# Tuning a helical minibinder against a Zixibacteria response regulatory domain

The starting design is a 78-residue helical minibinder that lays its second and fourth helices against a response regulatory domain-containing protein from unclassified candidate division Zixibacteria.

Target sequence: MDSILIVDDEEYILELYQKELRDEGYEVKLARNNAEALKMAEKENINLVVLDIKLSGEEDGLQTLTELKKQNKDLPVILNSGYSTYKNNFQTWLADAYLVKSSNLSELKNKIHSLLSR

Starting binder: DFEFILDMSLEELIEYGEEIVENEDGPDVEQLREFIEAFDEWAESRGEEEDDPEFKELIDLFRLALEIYLERLEEENQ

Modelled complex:
């Protein structure tokens, strides 16, 4: 069973994604900031990370992405953003996918399945 | 072109790399490999001589990002 870490500081996102991804058969872990995410990725068996770029009102998500990939280049990371404009930053190339937040989680679920099937 | 590469700052190389990726046609695999080779030569000539650990980390980060982008591009062309 694959384990997914959701990193977002908005409780309703965490609750929605946890419910939807557990319904798909995944184990789901939650982190609300950079420090929690890195600690969980180090200590837990995490197979994929869904990461919000704006943590705590800043772009801490890009720093989190950077640190995750320094620890394990092969750990799939999906950036999940309210903005499409972040695609023009070279740091986003570190991510395995970049998705704009949507009420329809079909694209997210499809990308998770694709990245975990490799 | 060694002199073109050696005269760029890291900021200029990053901006150039971002422009290559975002150009209308984007890079093909060969163009991106050539850019990465040029960046590696640039880094050998300057990056290891910098005392600033943040500068060294940025060099390594950009190199890692380029490698990941290249791998993704190679997969899409399969």
């Amino acid at each position: 069973m694959d384990s997914i870490l959701i990193v977002d500081d908005e409780e309703y996102i965490l609750e929605l994604y946890q419910k939807e991804l557990r319904d798909e058969g995944y184990e789901v872990k939650l982190a609300r900031n950079n420090a929690e995410a890195l600690k969980m990725a180090e200590k837990e068996n995490i197979n994929l990370v869904v990461l919000d770029i704006k943590l705590s009102g800043e772009e801490d998500g890009l720093q989190t992405l950077t640190e995750l990939k320094k620890q394990n280049k092969d750990l799939p990371v999906i950036l999940n953003s309210g903005y499409s404009t972040y695609k023009n930053n070279f740091q986003t190339w570190l991510a395995d996918a970049y998705l704009v937040k949507s009420s329809n989680l079909s694209e997210l679920k499809n990308k998770i399945h694709s990245l975990l099937s490799r | 072109d060694f002199e073109f590469i050696l005269d760029m700052s890291l900021e200029e190389l990053i901006e150039y790399g971002e422009e290559i990726v975002e150009n209308e046609d984007g890079p093909d695999v060969e163009q991106l490999r050539e850019f990465i080779e040029a960046f590696d030569e640039w880094a050998e000539s300057r990056g290891e001589e910098e005392d600033d650990p943040e500068f060294k980390e940025l060099i390594d980060l950009f190199r890692l990002a380029l490698e990941i982008y290249l791998e993704r591009l190679e997969e899409e062309n399969q």

The binder's Ile14, Val21, Leu58, Leu61, Phe62, Ala65, Leu66 and Tyr69 cover a hydrophobic patch formed by target Phe90, Trp93 and Leu94. Binder Glu18 and Arg72 hydrogen-bond to the target backbone, while glutamates on helix 4 pair with target Lys70, Lys73 and Arg118.

Every structure here, and every gain, loss or tie, is computed rather than measured. Each variant is built on and compared with the incumbent, the best design so far.

## Helix 4 along target Leu94

With Ile68→Glu, predicted binding gets much worse. Isoleucine rests against target Lys73 and Leu94, whereas glutamate only grazes target Thr66 and Leu94. The binder shifts, and its Glu71 loses the salt bridge to Lys73. A carboxylate is probably a poor cover for this greasy spot.

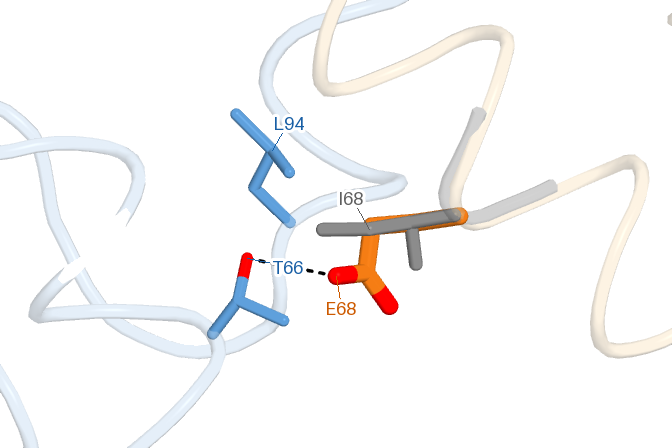
Ile68→Glu near target Thr66 and Leu94, with the old binder laid onto the new pose, the old side chain gray, the new one orange and target residues blue. In every panel, a dashed line is a polar contact in that particular model; the text counts only contacts that most of the models share.

Leu61→Trp + Ala65→Leu + Glu75→Asp is predicted to be strongly affinity-reducing. Binder Leu61 and Ala65 sit against target Phe90 and Leu94, and Glu75 pairs with target Arg118. The variant has no reliable docked position. Crowding by the larger side chains is plausible, but no single replacement can be blamed.

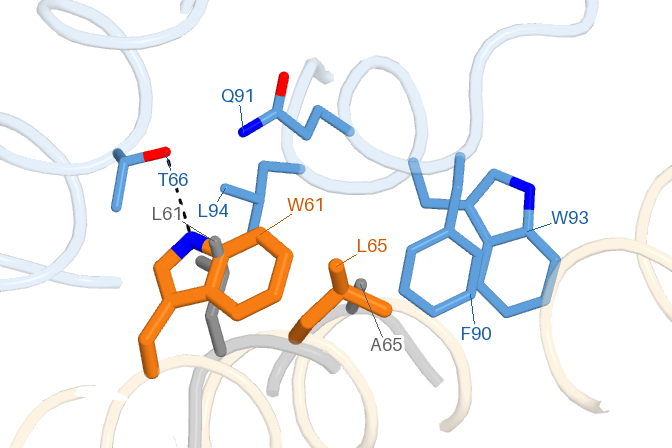
Leu61→Trp + Ala65→Leu with target Thr66, Phe90, Gln91, Trp93 and Leu94.

For Val21→Ala + Leu64→Glu + Glu71→Ile, the computed result is a loss relative to the incumbent. Ala21 still reaches target Trp93, but position 64 lets go of target Lys73 and Leu94, and position 71 gives up its salt bridge to Lys73. Either loss could contribute.

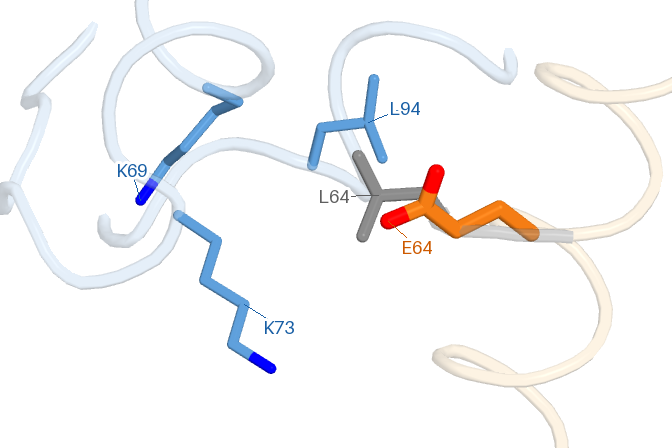
Leu64→Glu with target Lys69, Lys73 and Leu94.

Ile68→His comes up as a predicted affinity gain. Histidine leaves target Lys73 but stays against Leu94, adding hydrogen bonds to that residue's backbone and to target Asp96. Its ring seems to suit a boundary between nonpolar and polar surface. This variant becomes the incumbent.

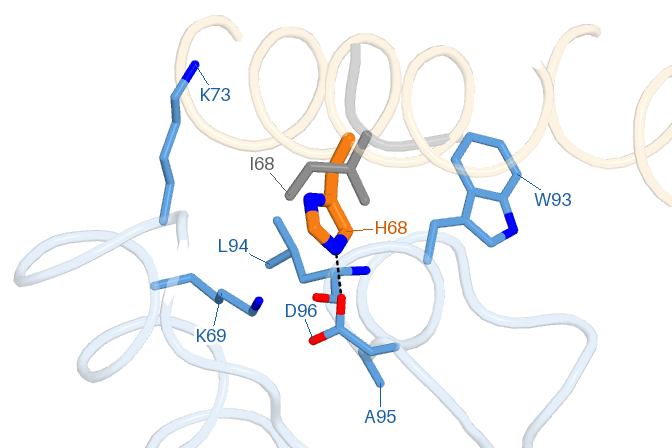
Ile68→His with target Lys73, Leu94, Asp96 and their neighbours.

## Helix 2 and the aromatic patch

As for Glu22→Gln, it is modelled to bind about like the incumbent and is not kept. Glutamate only brushes target Asn88, and the neutral amide settles against it more fully, to no evident benefit.

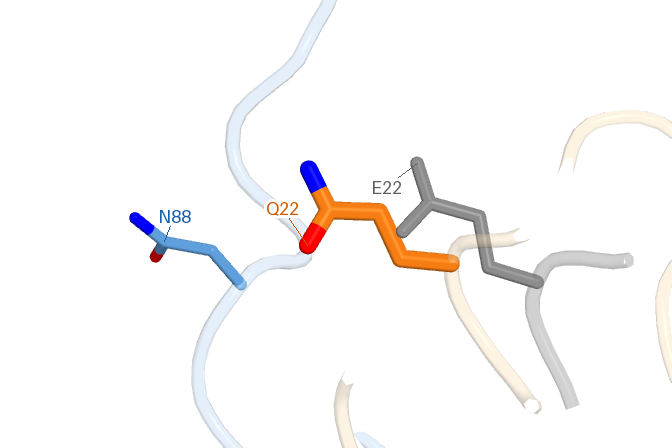
Glu22→Gln beside target Asn88.

Val21→Lys sends predicted binding down. Both side chains touch target Trp93, so the contacts alone don't explain the drop. There may be a cost to bringing a charge into this hydrophobic cluster.

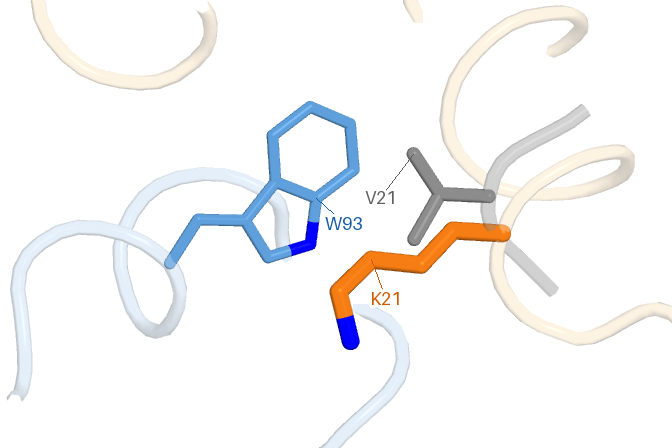
Val21→Lys beside target Trp93.

When it comes to Glu18→Asn + Leu58→Gln + His68→Tyr, modelled binding gets far worse. The shorter Asn18 loses the backbone hydrogen bond to target Phe90, and Gln58 comes away from that same residue. Tyr68 lies against target Lys69, Lys73 and Leu94 but lacks histidine's hydrogen bonds. These effects can't be separated.

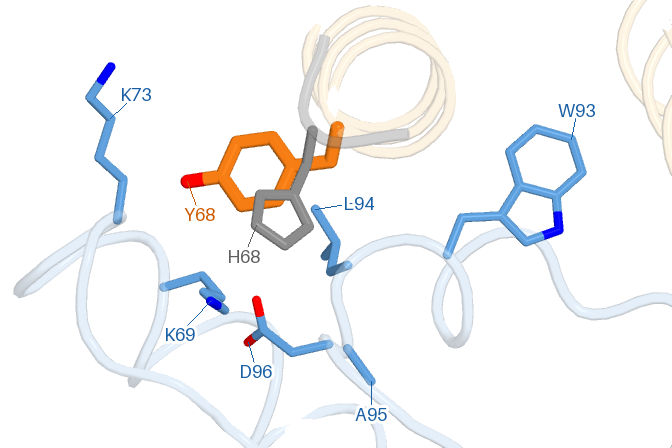
His68→Tyr with target Lys69, Lys73, Leu94, Asp96 and their neighbours.

## The C-terminal end of helix 4

Glu71→Met is computed to be roughly affinity-neutral, so glutamate stays. In this incumbent it only skims target Lys73, and methionine finds no lasting partner, so there is apparently little to lose.

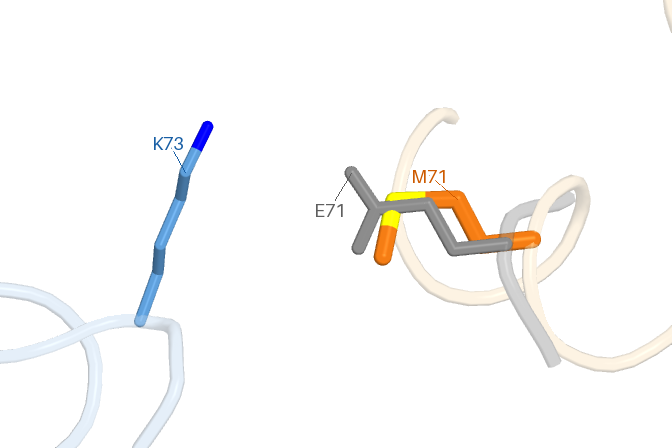
Glu71→Met near target Lys73.

For Arg72→Glu, the result is a large predicted loss. Arginine hydrogen-bonds to the backbone of target Trp93 and Ala95 and leans on Asp96, while the variant cannot be placed with confidence. Glutamate cannot donate those bonds and would probably be repelled by the target's aspartate.

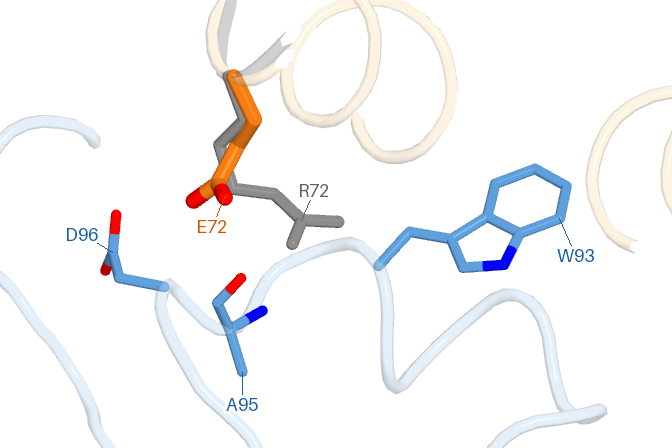
Arg72→Glu, with the variant laid onto the earlier design's pose, near target Trp93, Ala95 and Asp96.

## Helix 4 and the target's charged rim

Glu57→Lys + Leu61→Asp + Leu64→Phe registers as a computed affinity gain. Position 57 switches its salt bridge from target Lys70 to Glu67. Asp61 takes over Lys70 while still touching target Thr66 and Phe90. Phe64 keeps leucine's contact with target Leu94 and also spreads onto Lys69 and Lys70.

There are costs: Lys57 sits near target Lys70 and Asp61 near target Glu67, His68 loses its hydrogen bonds, and Glu75 releases target Arg118. Binder Arg72, however, gains a salt bridge to target Asp96. The new pairings and broader packing presumably outweigh the losses, and all three replacements go forward in the new incumbent.

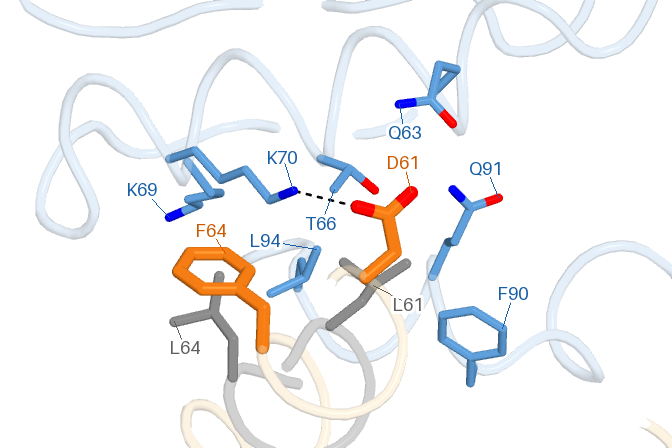
Leu61→Asp + Leu64→Phe with target Thr66, Lys69, Lys70, Phe90, Leu94 and their neighbours.

With Glu3→Asn + Arg46→Lys + Arg72→Lys, the binder is expected to hold on about as well as the incumbent, which stays. Positions 3 and 46 make no lasting contact either way. Lys72 loses arginine's backbone hydrogen bonds and its bridge to target Asp96, ending up near target Arg118. The contacts don't explain the tie, though keeping a positive charge may matter more than the exact bonds.

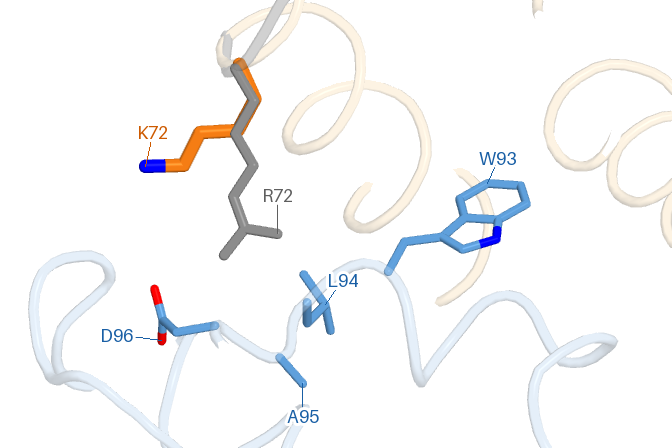
Arg72→Lys with target Trp93, Leu94, Ala95 and Asp96.

Lys57→Glu + Phe64→Ala + Tyr69→Asn takes predicted binding sharply down, leaving no trustworthy model of the complex. It removes the partner of target Glu67, the ring covering target Lys69, Lys70 and Leu94, and a ring against target Trp93. Losing so much packing along with a charge pair is a likely cause.

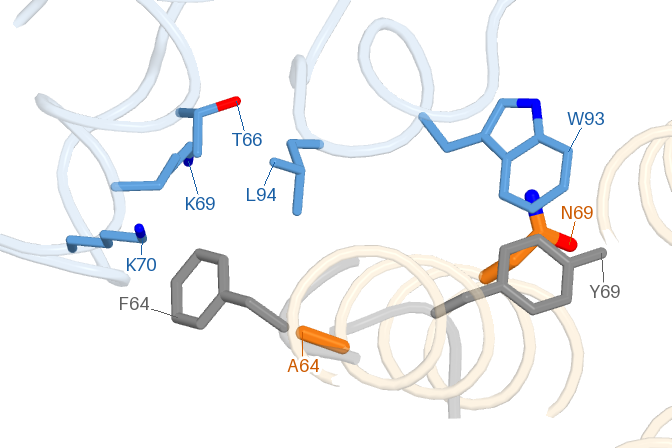
Phe64→Ala + Tyr69→Asn with target Thr66, Lys69, Lys70, Trp93 and Leu94.

With Glu44→Ala + His68→Ile + Arg72→Lys, modelled binding stays about where it is, and nothing is carried forward. Position 44 is out of contact. Ile68 touches target Lys73 as well as Leu94, and this time Lys72 keeps backbone bonds to target Trp93 and Ala95. Histidine has already lost its hydrogen bonds in this incumbent, which may be why isoleucine can stand in for it.

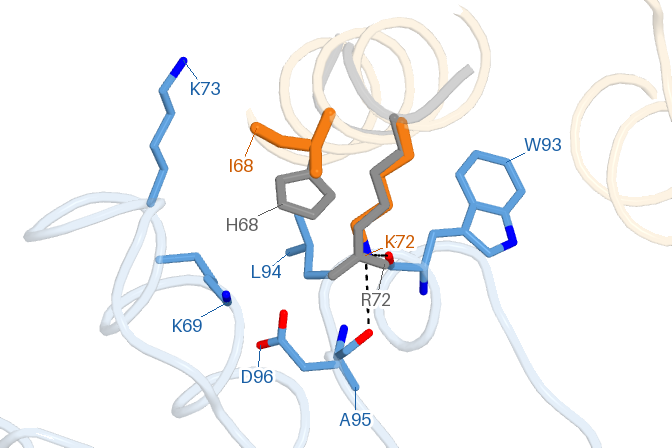
His68→Ile + Arg72→Lys with target Lys69, Lys73 and Trp93 through Asp96.

## Around target Phe90 and Trp93

Glu18→Val + Asp61→Leu + Arg72→Ile is predicted to reduce affinity greatly. Val18 keeps target Trp93 but loses Phe90. Leu61 packs against the target but cannot pair with its Lys70, and binder Lys57 also parts from target Glu67. Ile72 merely brushes Trp93. Nonpolar side chains seem unable to make up for these polar links.

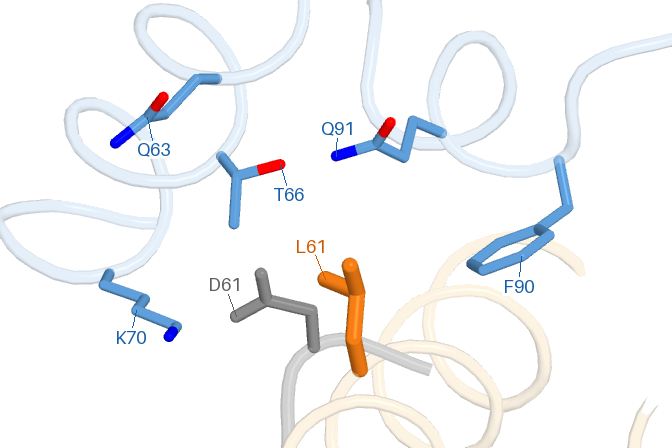
Asp61→Leu with target Gln63, Thr66, Lys70, Phe90 and Gln91.

For Glu18→Gly + Lys57→Asn + Leu66→Phe, computed binding falls short of the incumbent. Gly18 loses the bond to target Phe90, and Asn57 the bridge to target Glu67. Phe66 touches target Trp93 as leucine does, but binder Ala65 and Tyr69 come away from that ring. Glycine may also loosen helix 2.

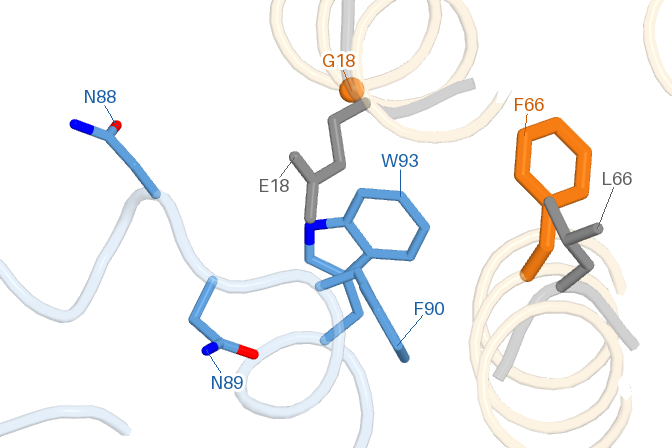
Glu18→Gly + Leu66→Phe with target Asn88, Asn89, Phe90 and Trp93.

Glu18→Lys + Leu66→Trp + Arg72→Thr comes up as a large predicted affinity loss. Lys18 and Trp66 still touch target Trp93, but binder Ala65 no longer does, and the hydrogen bond to target Phe90 is gone. Thr72, short and neutral, replaces none of arginine's contacts. The damage may well be shared.

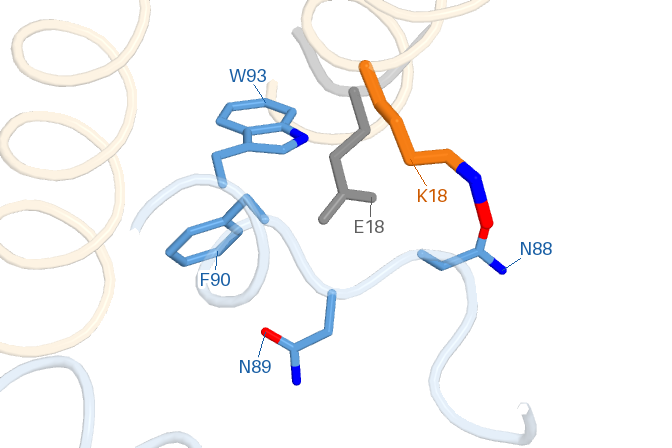
Glu18→Lys with target Asn88, Asn89, Phe90 and Trp93.

## The whole interface

The best design is the starting binder with Glu57→Lys + Leu61→Asp + Leu64→Phe + Ile68→His. It is predicted to bind far better than the start, with a confidently modelled interface.

Final binder: DFEFILDMSLEELIEYGEEIVENEDGPDVEQLREFIEAFDEWAESRGEEEDDPEFKKLIDDFRFALEHYLERLEEENQ

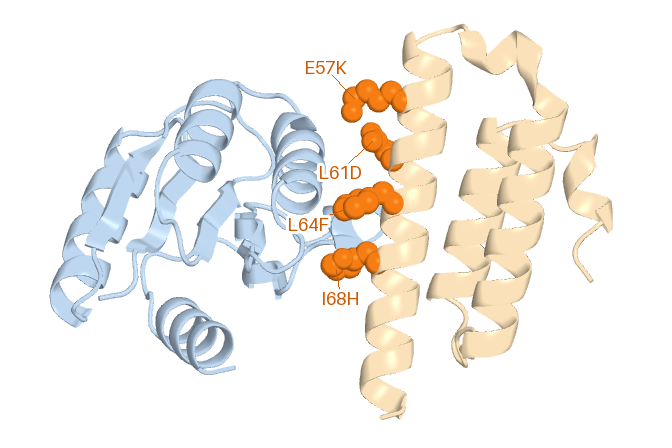
The final complex, with the target pale blue, the binder pale orange and side chains that differ from the start as orange spheres.

The predictions favor a hydrophobic cradle for target Phe90 and Trp93, built from binder Ile14, Val21, Leu58, Phe62, Ala65, Leu66 and Tyr69, with Glu18 bonding to the Phe90 backbone. Every variant lacking Glu18 fares worse, although none changes it alone. Binder position 72, near target Asp96, appears to need a long, positive side chain, either arginine or lysine.

Along the rim, the predictions favor binder Lys57, Asp61 and Phe64 as a set, matching target Glu67 and Lys70 and laying a ring beside Leu94. Position 68 should cover Leu94 too, with histidine ahead of isoleucine when it can hydrogen-bond. Binder positions 22 and 71 show some latitude.

The clearest things to avoid on the binder are glutamate at 68 or 72 and lysine at 21. Combined replacements also argue against enlarging 61 and 65 together, or stripping the rings from 64 and 69.